# An antibody interface with the molybdopterin synthase sulfur carrier subunit

A phenylalanine on a loop just ahead of a helix was the most distinctive residue of the site studied here, on the bacterial molybdopterin synthase sulfur carrier subunit. The site also took in a largely hydrophobic strand surface and a glycine-rich tail. Every structure and binding outcome described below was computed, and none was measured.

Target sequence: MKVKVKFFAILRERAGTGEITKEIRKGSTVAELWEALQRDYSKLAPVDMRLLYAVNQVYVKADYVLKERDEVVFVPPVSGGS

Starting antibody Fv: VH: QVQLQESGPGLVKPSETLSLTCTVSGFSITGHRWHWVRQAPGKGLEWLGVIFVGFPPEYNTPFTSRLTISVDTSKNQFSLKLSSVTAADTAVYYCARESIFPLDHWGQGTLVTVSS VL: EIVLTQSPDFQSVTPKEKVTITCRASQSVSNGLHWYQQKPDQSPKLLIKHASTLESGIPSRFSGSGSGTDFTLTINSLEAEDAATYYCQQYMKSPTTFGQGTKLEIK

Co-folded model of the target and the binder:
Amino acid sequence: MKVKVKFFAILRERAGTGEITKEIRKGSTVAELWEALQRDYSKLAPVDMRLLYAVNQVYVKADYVLKERDEVVFVPPVSGGS
Amino acid sequence: QVQLQESGPGLVKPSETLSLTCTVSGFSITGHRWHWVRQAPGKGLEWLGVIFVGFPPEYNTPFTSRLTISVDTSKNQFSLKLSSVTAADTAVYYCARESIFPLDHWGQGTLVTVSS
Amino acid sequence: EIVLTQSPDFQSVTPKEKVTITCRASQSVSNGLHWYQQKPDQSPKLLIKHASTLESGIPSRFSGSGSGTDFTLTINSLEAEDAATYYCQQYMKSPTTFGQGTKLEIK
């Protein structure tokens, strides 16, 4: 199934693009999508970055199961650290 | 349609606690981040803090010792408490909804005056 | 914290003119800059998000441009109702910060 991913702020810089379409396995969670994107884009790899997940402009938990054509945004923290 | 409304006392005495509530209608409070922003008379906008249900609030640095932001999901409300107020805390206080960083919906604002 | 400096602080403007307001960030904020309009005695209203994306319901005479440290809000054909104070906001780093504002008045 296919989802749209938008990148903002530091994540846009690290991905080198503002938007992609990603094909993923049916039943994947938003957290699993993030892990797949970190493999595709090595600059997204800081494991200790606290993220929020948004799907279709609504914040969701990491275990949210993605649907066909969902629009997914990964939101870095407003602050740079703990 | 999303609507936000600030409520609380318009007059607070120095050294006391300023307490405001933002009532959210037309949208569940659990799906967004919620902000407090203030504006002193004739001045610019000053960010106070943000809350997301299930996560600790974040506060602007000057307010970390005096500011508490909380949420009541059963009432679809979030609140601000600012302790030990002075005349410098006189401002219009806004609540706002965040949509992936920008603040896309704002309350009407409520003037709080700190005066003896 | 990131300081946003707007220019000008104040501008007297004529309807139908093209008006340009700038916002400069003290360090790069990528495209993480948003524009708000505040009319007298009203709350702020989101105009432009992510540097250049027009918010739904905002007239097409408004546009935004820039990336990094230098940003511009443009009103292509000013209307009398555009008399207001305009603020930029960065969201790249906490604390989120606002510019000092640019006030537009009708001549």
């Amino acid at each position: 199934m296919k989802v749209k991913v938008k990148f903002f702020a530091i994540l846009r810089e690290r991905a080198g693009t503002g938007e992609i379409t990603k094909e993923i396995r049916k039943g994947s969670t938003v957290a699993e999508l993030w892990e797949a994107l970190q493999r595709d884009y090595s600059k997204l790899a800081p494991v200790d970055m606290r993220l929020l997940y948004a799907v279709n402009q609504v914040y969701v938990k990491a275990d949210y199961v993605l649907k066909e054509r969902d629009e997914v945004v990964f939101v870095p923290p407003v602050s740079g650290g703990s | 349609q999303v609507q936000l409304q600030e409520s609380g006392p318009g007059l607070v005495k120095p050294s006391e606690t300023l307490s405001l509530t933002c009532t959210v209608s037309g949208f569940s409070i659990t799906g967004h981040r919620w902000h407090w922003v203030r504006q002193a008379p004739g001045k610019g906008l000053e960010w106070l803090g943000v809350i997301f249900v299930g996560f600790p609030p974040e506060y602007n640095t000057p307010f970390t010792s005096r500011l508490t932001i909380s949420v009541d999901t059963s009432k679809n409300q979030f609140s601000l408490k600012l302790s030990s107020v002075t005349a410098a805390d006189t401002a219009v206080y806004y609540c706002a909804r965040e949509s992936i960083f920008p603040l896309d919906h704002w309350g009407q604002g409520t003037l709080v005056t700190v005066s003896s | 914290e990131i300081v946003l400096t707007q220019s000008p602080d104040f501008q007297s403007v004529t309807p139908k003119e093209k008006v340009t307001i700038t916002c400069r960030a003290s360090q790069s904020v990528s495209n993480g800059l948003h524009w708000y309009q505040q009319k007298p005695d009203q709350s702020p209203k989101l105009l432009i998000k992510h540097a250049s994306t027009l918010e739904s319901g905002i007239p097409s005479r408004f546009s935004g441009s820039g990336s990094g440290t230098d940003f511009t809000l443009t009103i292509n054909s000013l209307e009398a109702e555009d008399a207001a104070t305009y603020y930029c906001q960065q969201y790249m780093k906490s604390p989120t910060t606002f510019g000092q504002g640019t006030k537009l008045e009708i001549k």

Residues were numbered sequentially along each chain, and those of the antibody are labelled heavy or light. Each variant was built on and compared with the template, meaning the best design up to that point.

## Heavy CDR3 and the neighbouring light-chain loops

The first variant carried F to V at heavy position 101, where the phenylalanine had rested against target F8, V75 and P76. It ranked lower than the starting design. No reliable binding geometry emerged, but valine was plausibly too short to cover the hydrophobic patch that the ring had reached.

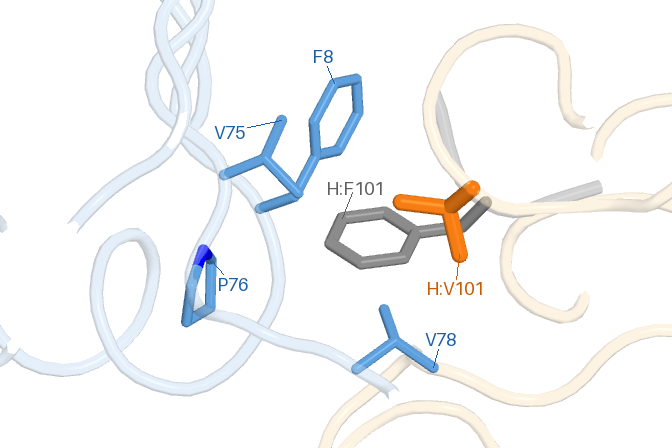
F to V at heavy position 101, with the old side chain in gray, the new one in orange and target F8, V75, P76 and V78 in blue. Each close-up shows one of several predicted models, with close polar atoms joined by dashes; the text follows the consensus of the predictions, so the two can differ.

Next, E to A at heavy position 98 was paired with Y to F at light position 91. The glutamate had hydrogen-bonded to target Y59, and the tyrosine had grazed target A9. The pair ranked lower, and the complex could not be modelled with confidence. Each mutation removed a polar group, and either could have been responsible.

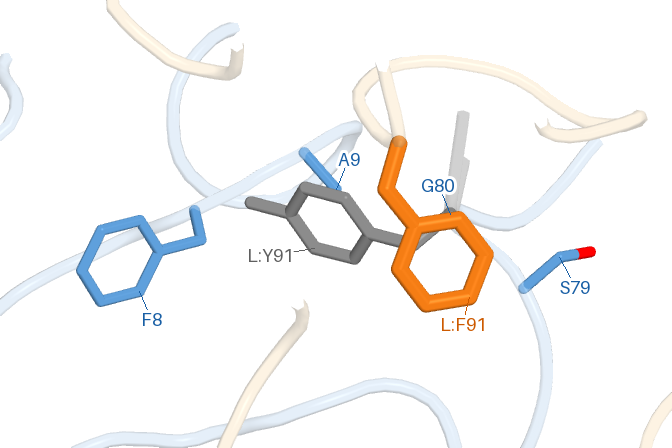
Y to F at light position 91, with target F8, A9, S79 and G80.

G to A at light position 32 added a methyl group to a CDR1 residue that had no consistent contact with the target. This variant ranked far higher and became the template. The alanine only brushed target A9, but the antibody shifted on the site. Light Y91 settled against target A9, heavy F55 reached target P77, and heavy R33 hydrogen-bonded to the backbone of target P76. Heavy R33 and E98 lost their contacts with target Y59, as heavy I100 did with target F8. The benefit may have come from this reseating, or from a stiffer loop, since alanine allows fewer backbone conformations than glycine.

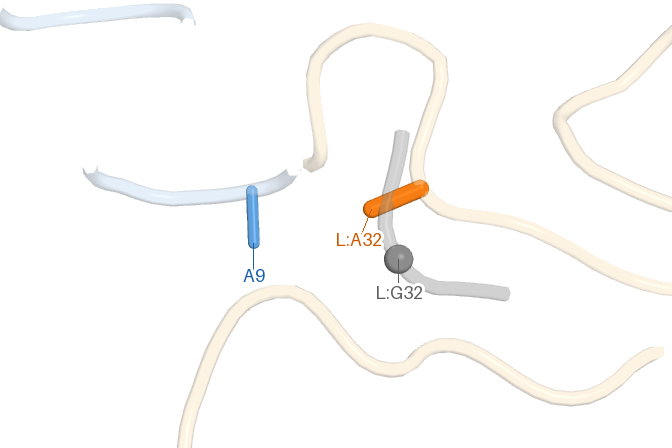
G to A at light position 32, beside target A9.

Heavy S99 lay just within reach of target Q57. With S to L at position 99, the ranking was about level, and the serine was kept. Leucine made the same marginal contact, which suggested that its extra hydrophobic bulk found nothing to bury.

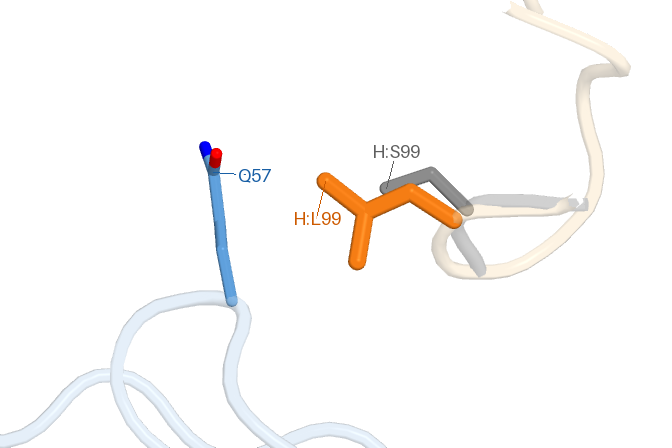
S to L at heavy position 99, beside target Q57.

## Heavy CDR2 and the contacts around target F8 and A9

Three heavy-chain mutations were then combined: F to V at position 52, E to Q at position 58 and F to Y at position 101. Heavy F52 had lain against target L52, heavy E58 had touched target V78 and hydrogen-bonded to target S79, and heavy F101 had covered target F8 and V75. The combination ranked higher, and all three were carried forward. Valine and tyrosine kept their predecessors' partners, whereas glutamine lost the hydrogen bond and only skimmed target V78. These contacts did not explain the gain or single out a mutation.

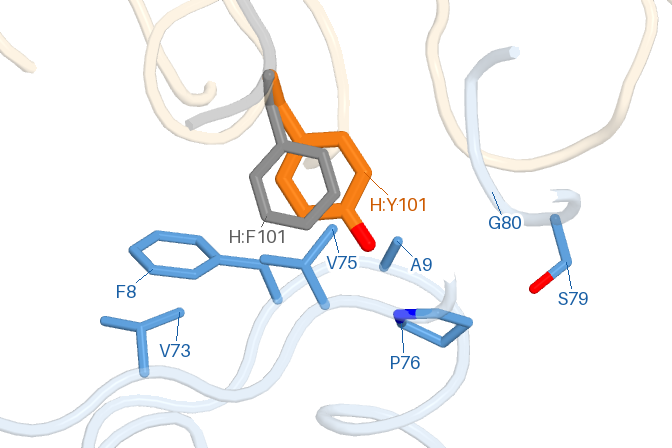
F to Y at heavy position 101, among target residues including F8, V73, V75 and P76.

Another variant joined V to I at heavy position 52 with N to S at light position 31 and Y to R at light position 91. The outgoing residues had contacted target L52, R12 and A9, respectively. Together the mutations ranked lower. Isoleucine added target Y59 to its contacts, and light A32 closed on target A9. However, serine scarcely reached target R12, arginine only grazed target A9 and S82, and light S30 lost a hydrogen bond to target R12. The looser light-chain contacts were a plausible cause, though they were not tested separately here.

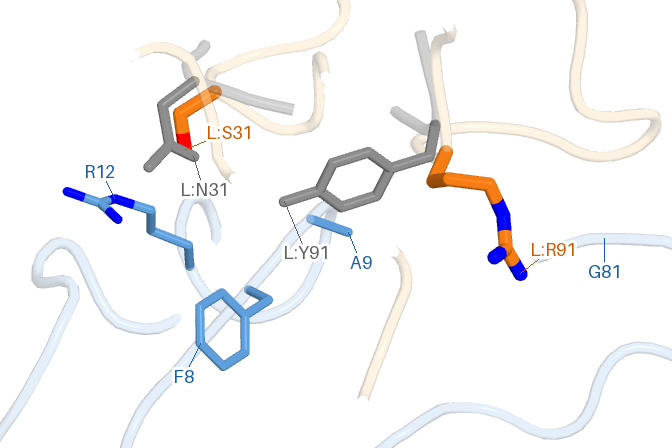
Y to R at light position 91 and N to S at light position 31, with target F8, A9, R12 and G81.

V to L at heavy position 52, made alone, replaced the valine that touched target L52. The result ranked higher and was adopted as the template. The leucine spanned target L52 and Y59. Nearby, heavy H32 gained a hydrogen bond to the backbone of target Q57, and heavy R33 exchanged its contact with target L52 for a hydrogen bond to target Y59. Leucine's longer reach probably filled this strand surface better than valine had.

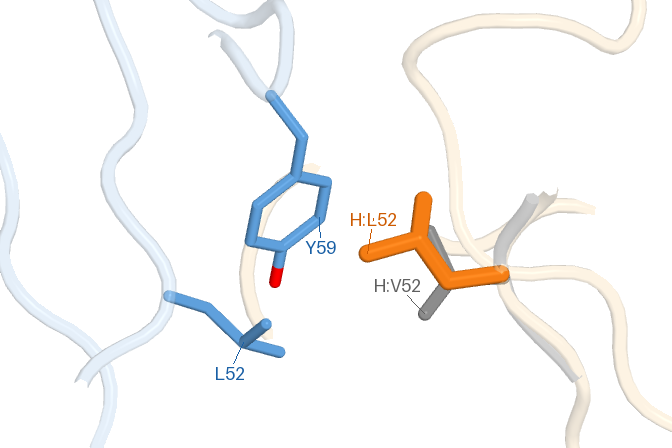
V to L at heavy position 52, with target L52 and Y59 and the old binder superimposed on the new pose.

F to E at heavy position 55 came together with L to Y at heavy position 103. The phenylalanine had leaned on target R50 and L52, while the leucine had no stable target partner. This variant ranked higher, so both mutations entered the template. Glutamate formed a salt bridge with target R50 while staying against target L52, and the framework residue heavy W47 met target V78. Heavy Y103 made no lasting contact. Charge pairing was one possible explanation, but an indirect effect of the tyrosine on CDR3 could not be excluded.

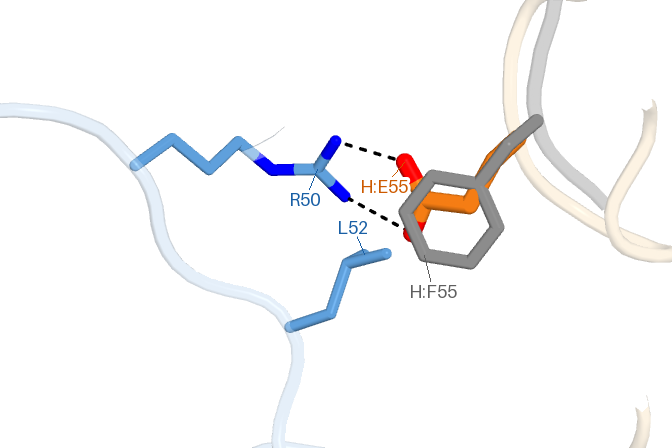
F to E at heavy position 55, with target R50 and L52.

The next variant combined V to I at heavy position 50, which had lightly touched target V78, with Y to M at heavy position 101, which had covered target F8 and V75. It ranked lower than the template. Isoleucine made fuller contact with target V78, but methionine retained only target V75. As with valine at heavy position 101, the likely cost was the loss of a ring beside target F8, although the isoleucine may have contributed.

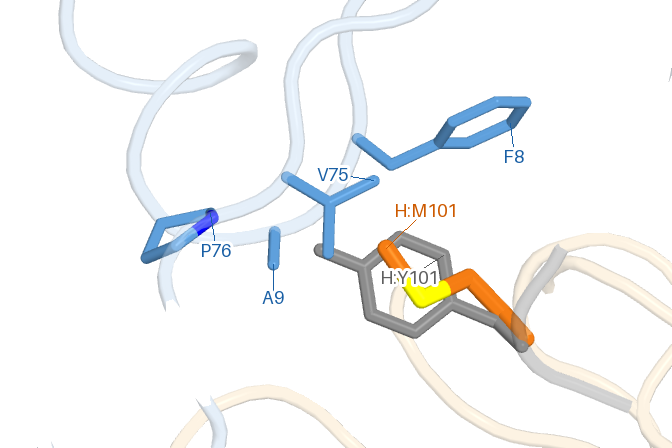
Y to M at heavy position 101, with target F8, A9, V75 and P76.

## Light CDR2 and the two CDR3 loops

Target F8 was also the partner of light H50. When H to F at position 50 was tested, the design ranked lower. The new ring still met target F8, and heavy I100 joined it there, but heavy W47 and Q58 parted from target V78, and light Y91 from target A9. The larger, less polar ring may have disturbed the seating of both chains.

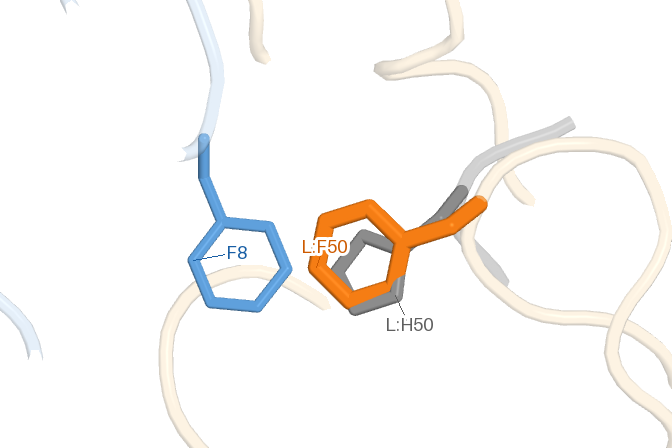
H to F at light position 50, beside target F8.

H to N at heavy position 32, E to L at heavy position 98 and M to V at light position 92 were introduced together. In the template, the histidine hydrogen-bonded to the backbone of target Q57 and the glutamate to target Y59, while the methionine lay across target A9, I10 and E13. The variant ranked far lower and gave no dependable model of the complex. Disrupted hydrogen bonds and a shorter side chain at the helix could each have played a part.

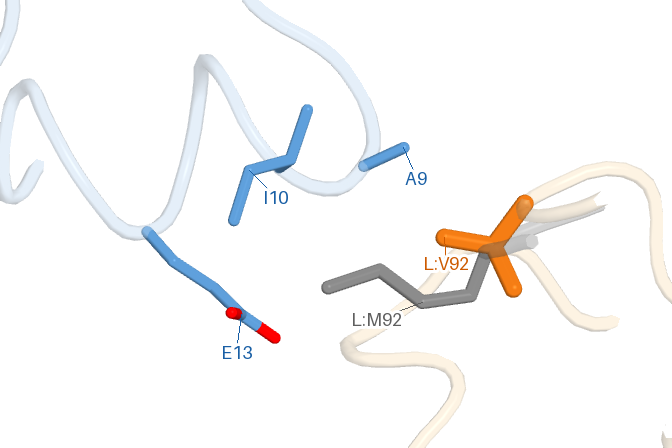
M to V at light position 92, with target A9, I10 and E13.

I to V at heavy position 100 trimmed a side chain that sat among target Q57, Y59 and V73. The ranking hardly moved, and isoleucine stayed. Valine kept those partners and added target A54, while heavy W47 lost target V78. This spot apparently accepted either branched hydrophobic residue.

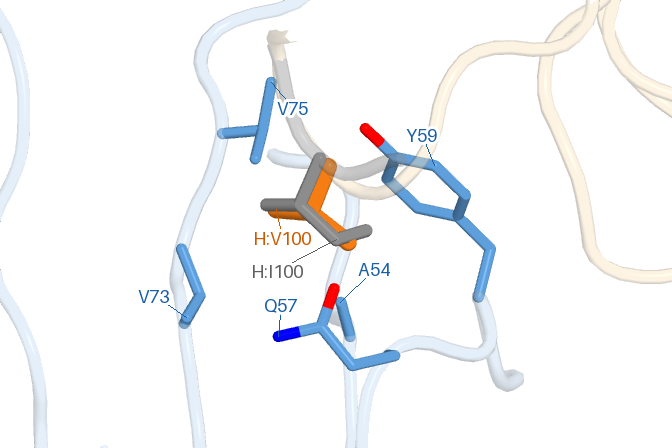
I to V at heavy position 100, with target A54, Q57, Y59, V73 and V75.

Y to K at light position 91 exchanged the ring lying against target A9 for a flexible, charged chain. Lysine ranked lower than tyrosine. It made only glancing contacts with target A9, G80 and G81, and heavy W47 moved from target V78 to S82. Taken with the arginine variant, this suggested that a long cationic side chain was a poor match for the small nonpolar surface of target A9.

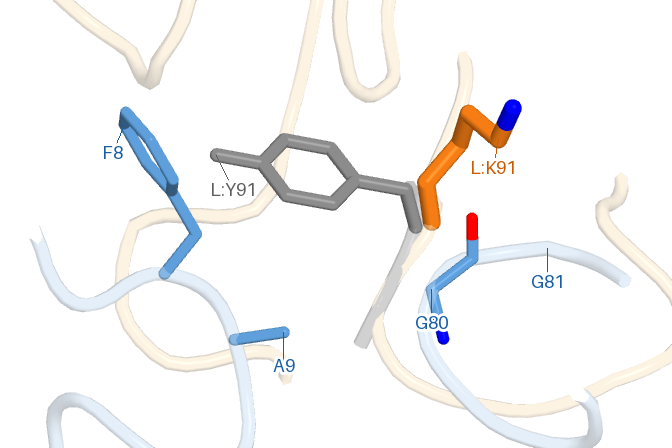
Y to K at light position 91, with target F8, A9, G80 and G81.

## Target R50 and the C-terminal tail

E to Y at heavy position 55 replaced the glutamate that paired with target R50 and touched target L52. The two designs ranked about equally, leaving the template unchanged. Tyrosine kept the contact with target L52 without the salt bridge, and heavy W47 shifted from target V78 to G81. The salt bridge therefore seemed dispensable, perhaps because pairing charges also costs them some of their hydration.

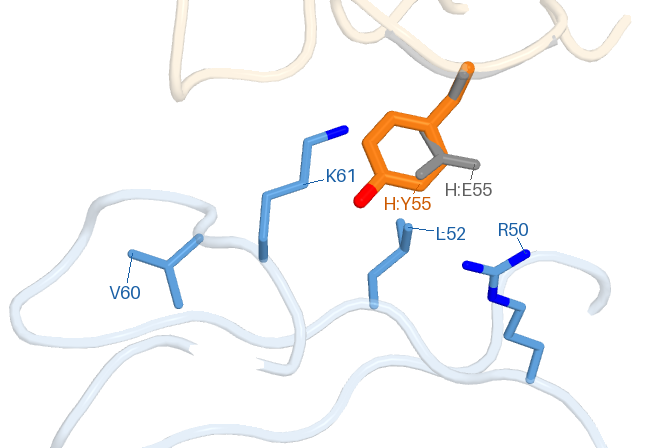
E to Y at heavy position 55, with target R50, L52, V60 and K61.

E to Q at heavy position 55 neutralised the same glutamate, alongside Q to I at heavy position 58 and S to V at light position 94. Heavy Q58 had touched target V78, and light S94 had contacted target V78 and S79, with a hydrogen bond to the latter's backbone. This variant ranked on a par with the template and was not carried forward. Heavy Q55 kept only target L52, heavy I58 had no regular partner, light V94 met target G81, and heavy W47 left target V78. The tail may have been flexible enough to allow several arrangements, though opposing effects could also have cancelled.

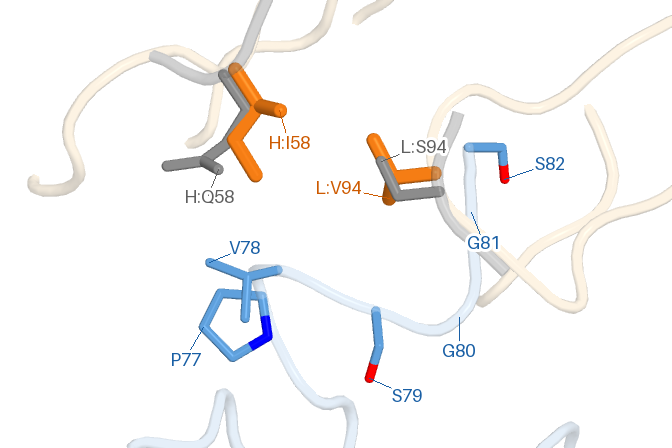
S to V at light position 94 and Q to I at heavy position 58, with the target tail from P77 to S82.

## The interface as a whole

The best design was the template established by the paired mutations at heavy positions 55 and 103: VH: QVQLQESGPGLVKPSETLSLTCTVSGFSITGHRWHWVRQAPGKGLEWLGVILVGEPPQYNTPFTSRLTISVDTSKNQFSLKLSSVTAADTAVYYCARESIYPYDHWGQGTLVTVSS VL: EIVLTQSPDFQSVTPKEKVTITCRASQSVSNALHWYQQKPDQSPKLLIKHASTLESGIPSRFSGSGSGTDFTLTINSLEAEDAATYYCQQYMKSPTTFGQGTKLEIK

It differed from the start by light A32 and heavy L52, E55, Q58, Y101 and Y103. It ranked far higher than the starting design, and its interface was predicted with confidence.

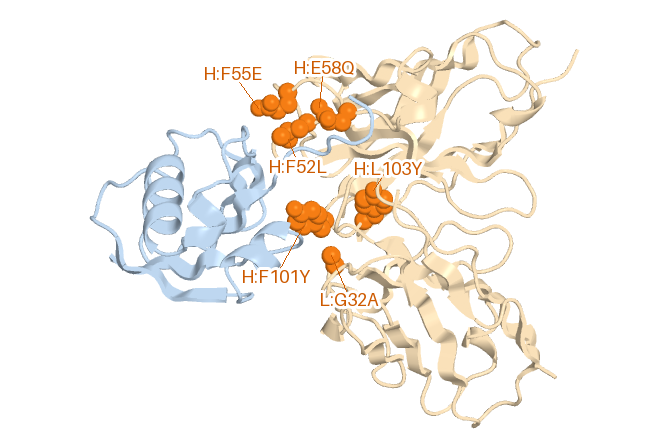
The final complex, with the target in pale blue, the binder in pale orange and the side chains that differ from the start as orange spheres.

Around target F8, A9 and V75, the predictions favoured an aromatic ring at heavy position 101, histidine at light position 50, tyrosine at light position 91 and, most clearly, alanine over glycine at light position 32. On the strand surface they favoured leucine at heavy position 52 against target L52 and Y59, with isoleucine or valine at heavy position 100. Modelled hydrogen bonds from heavy G31, H32, R33, E98 and S99 held target Q57 and Y59, while light S30, N31 and M92 met the helix. Contacts with target R50 and the tail appeared more forgiving, and heavy position 55 accepted glutamate or tyrosine.

The predictions disfavoured valine at heavy position 101, phenylalanine at light position 50 and lysine at light position 91. They also argued for caution in replacing heavy H32, heavy E98 or light M92, although that evidence came only from combined mutations.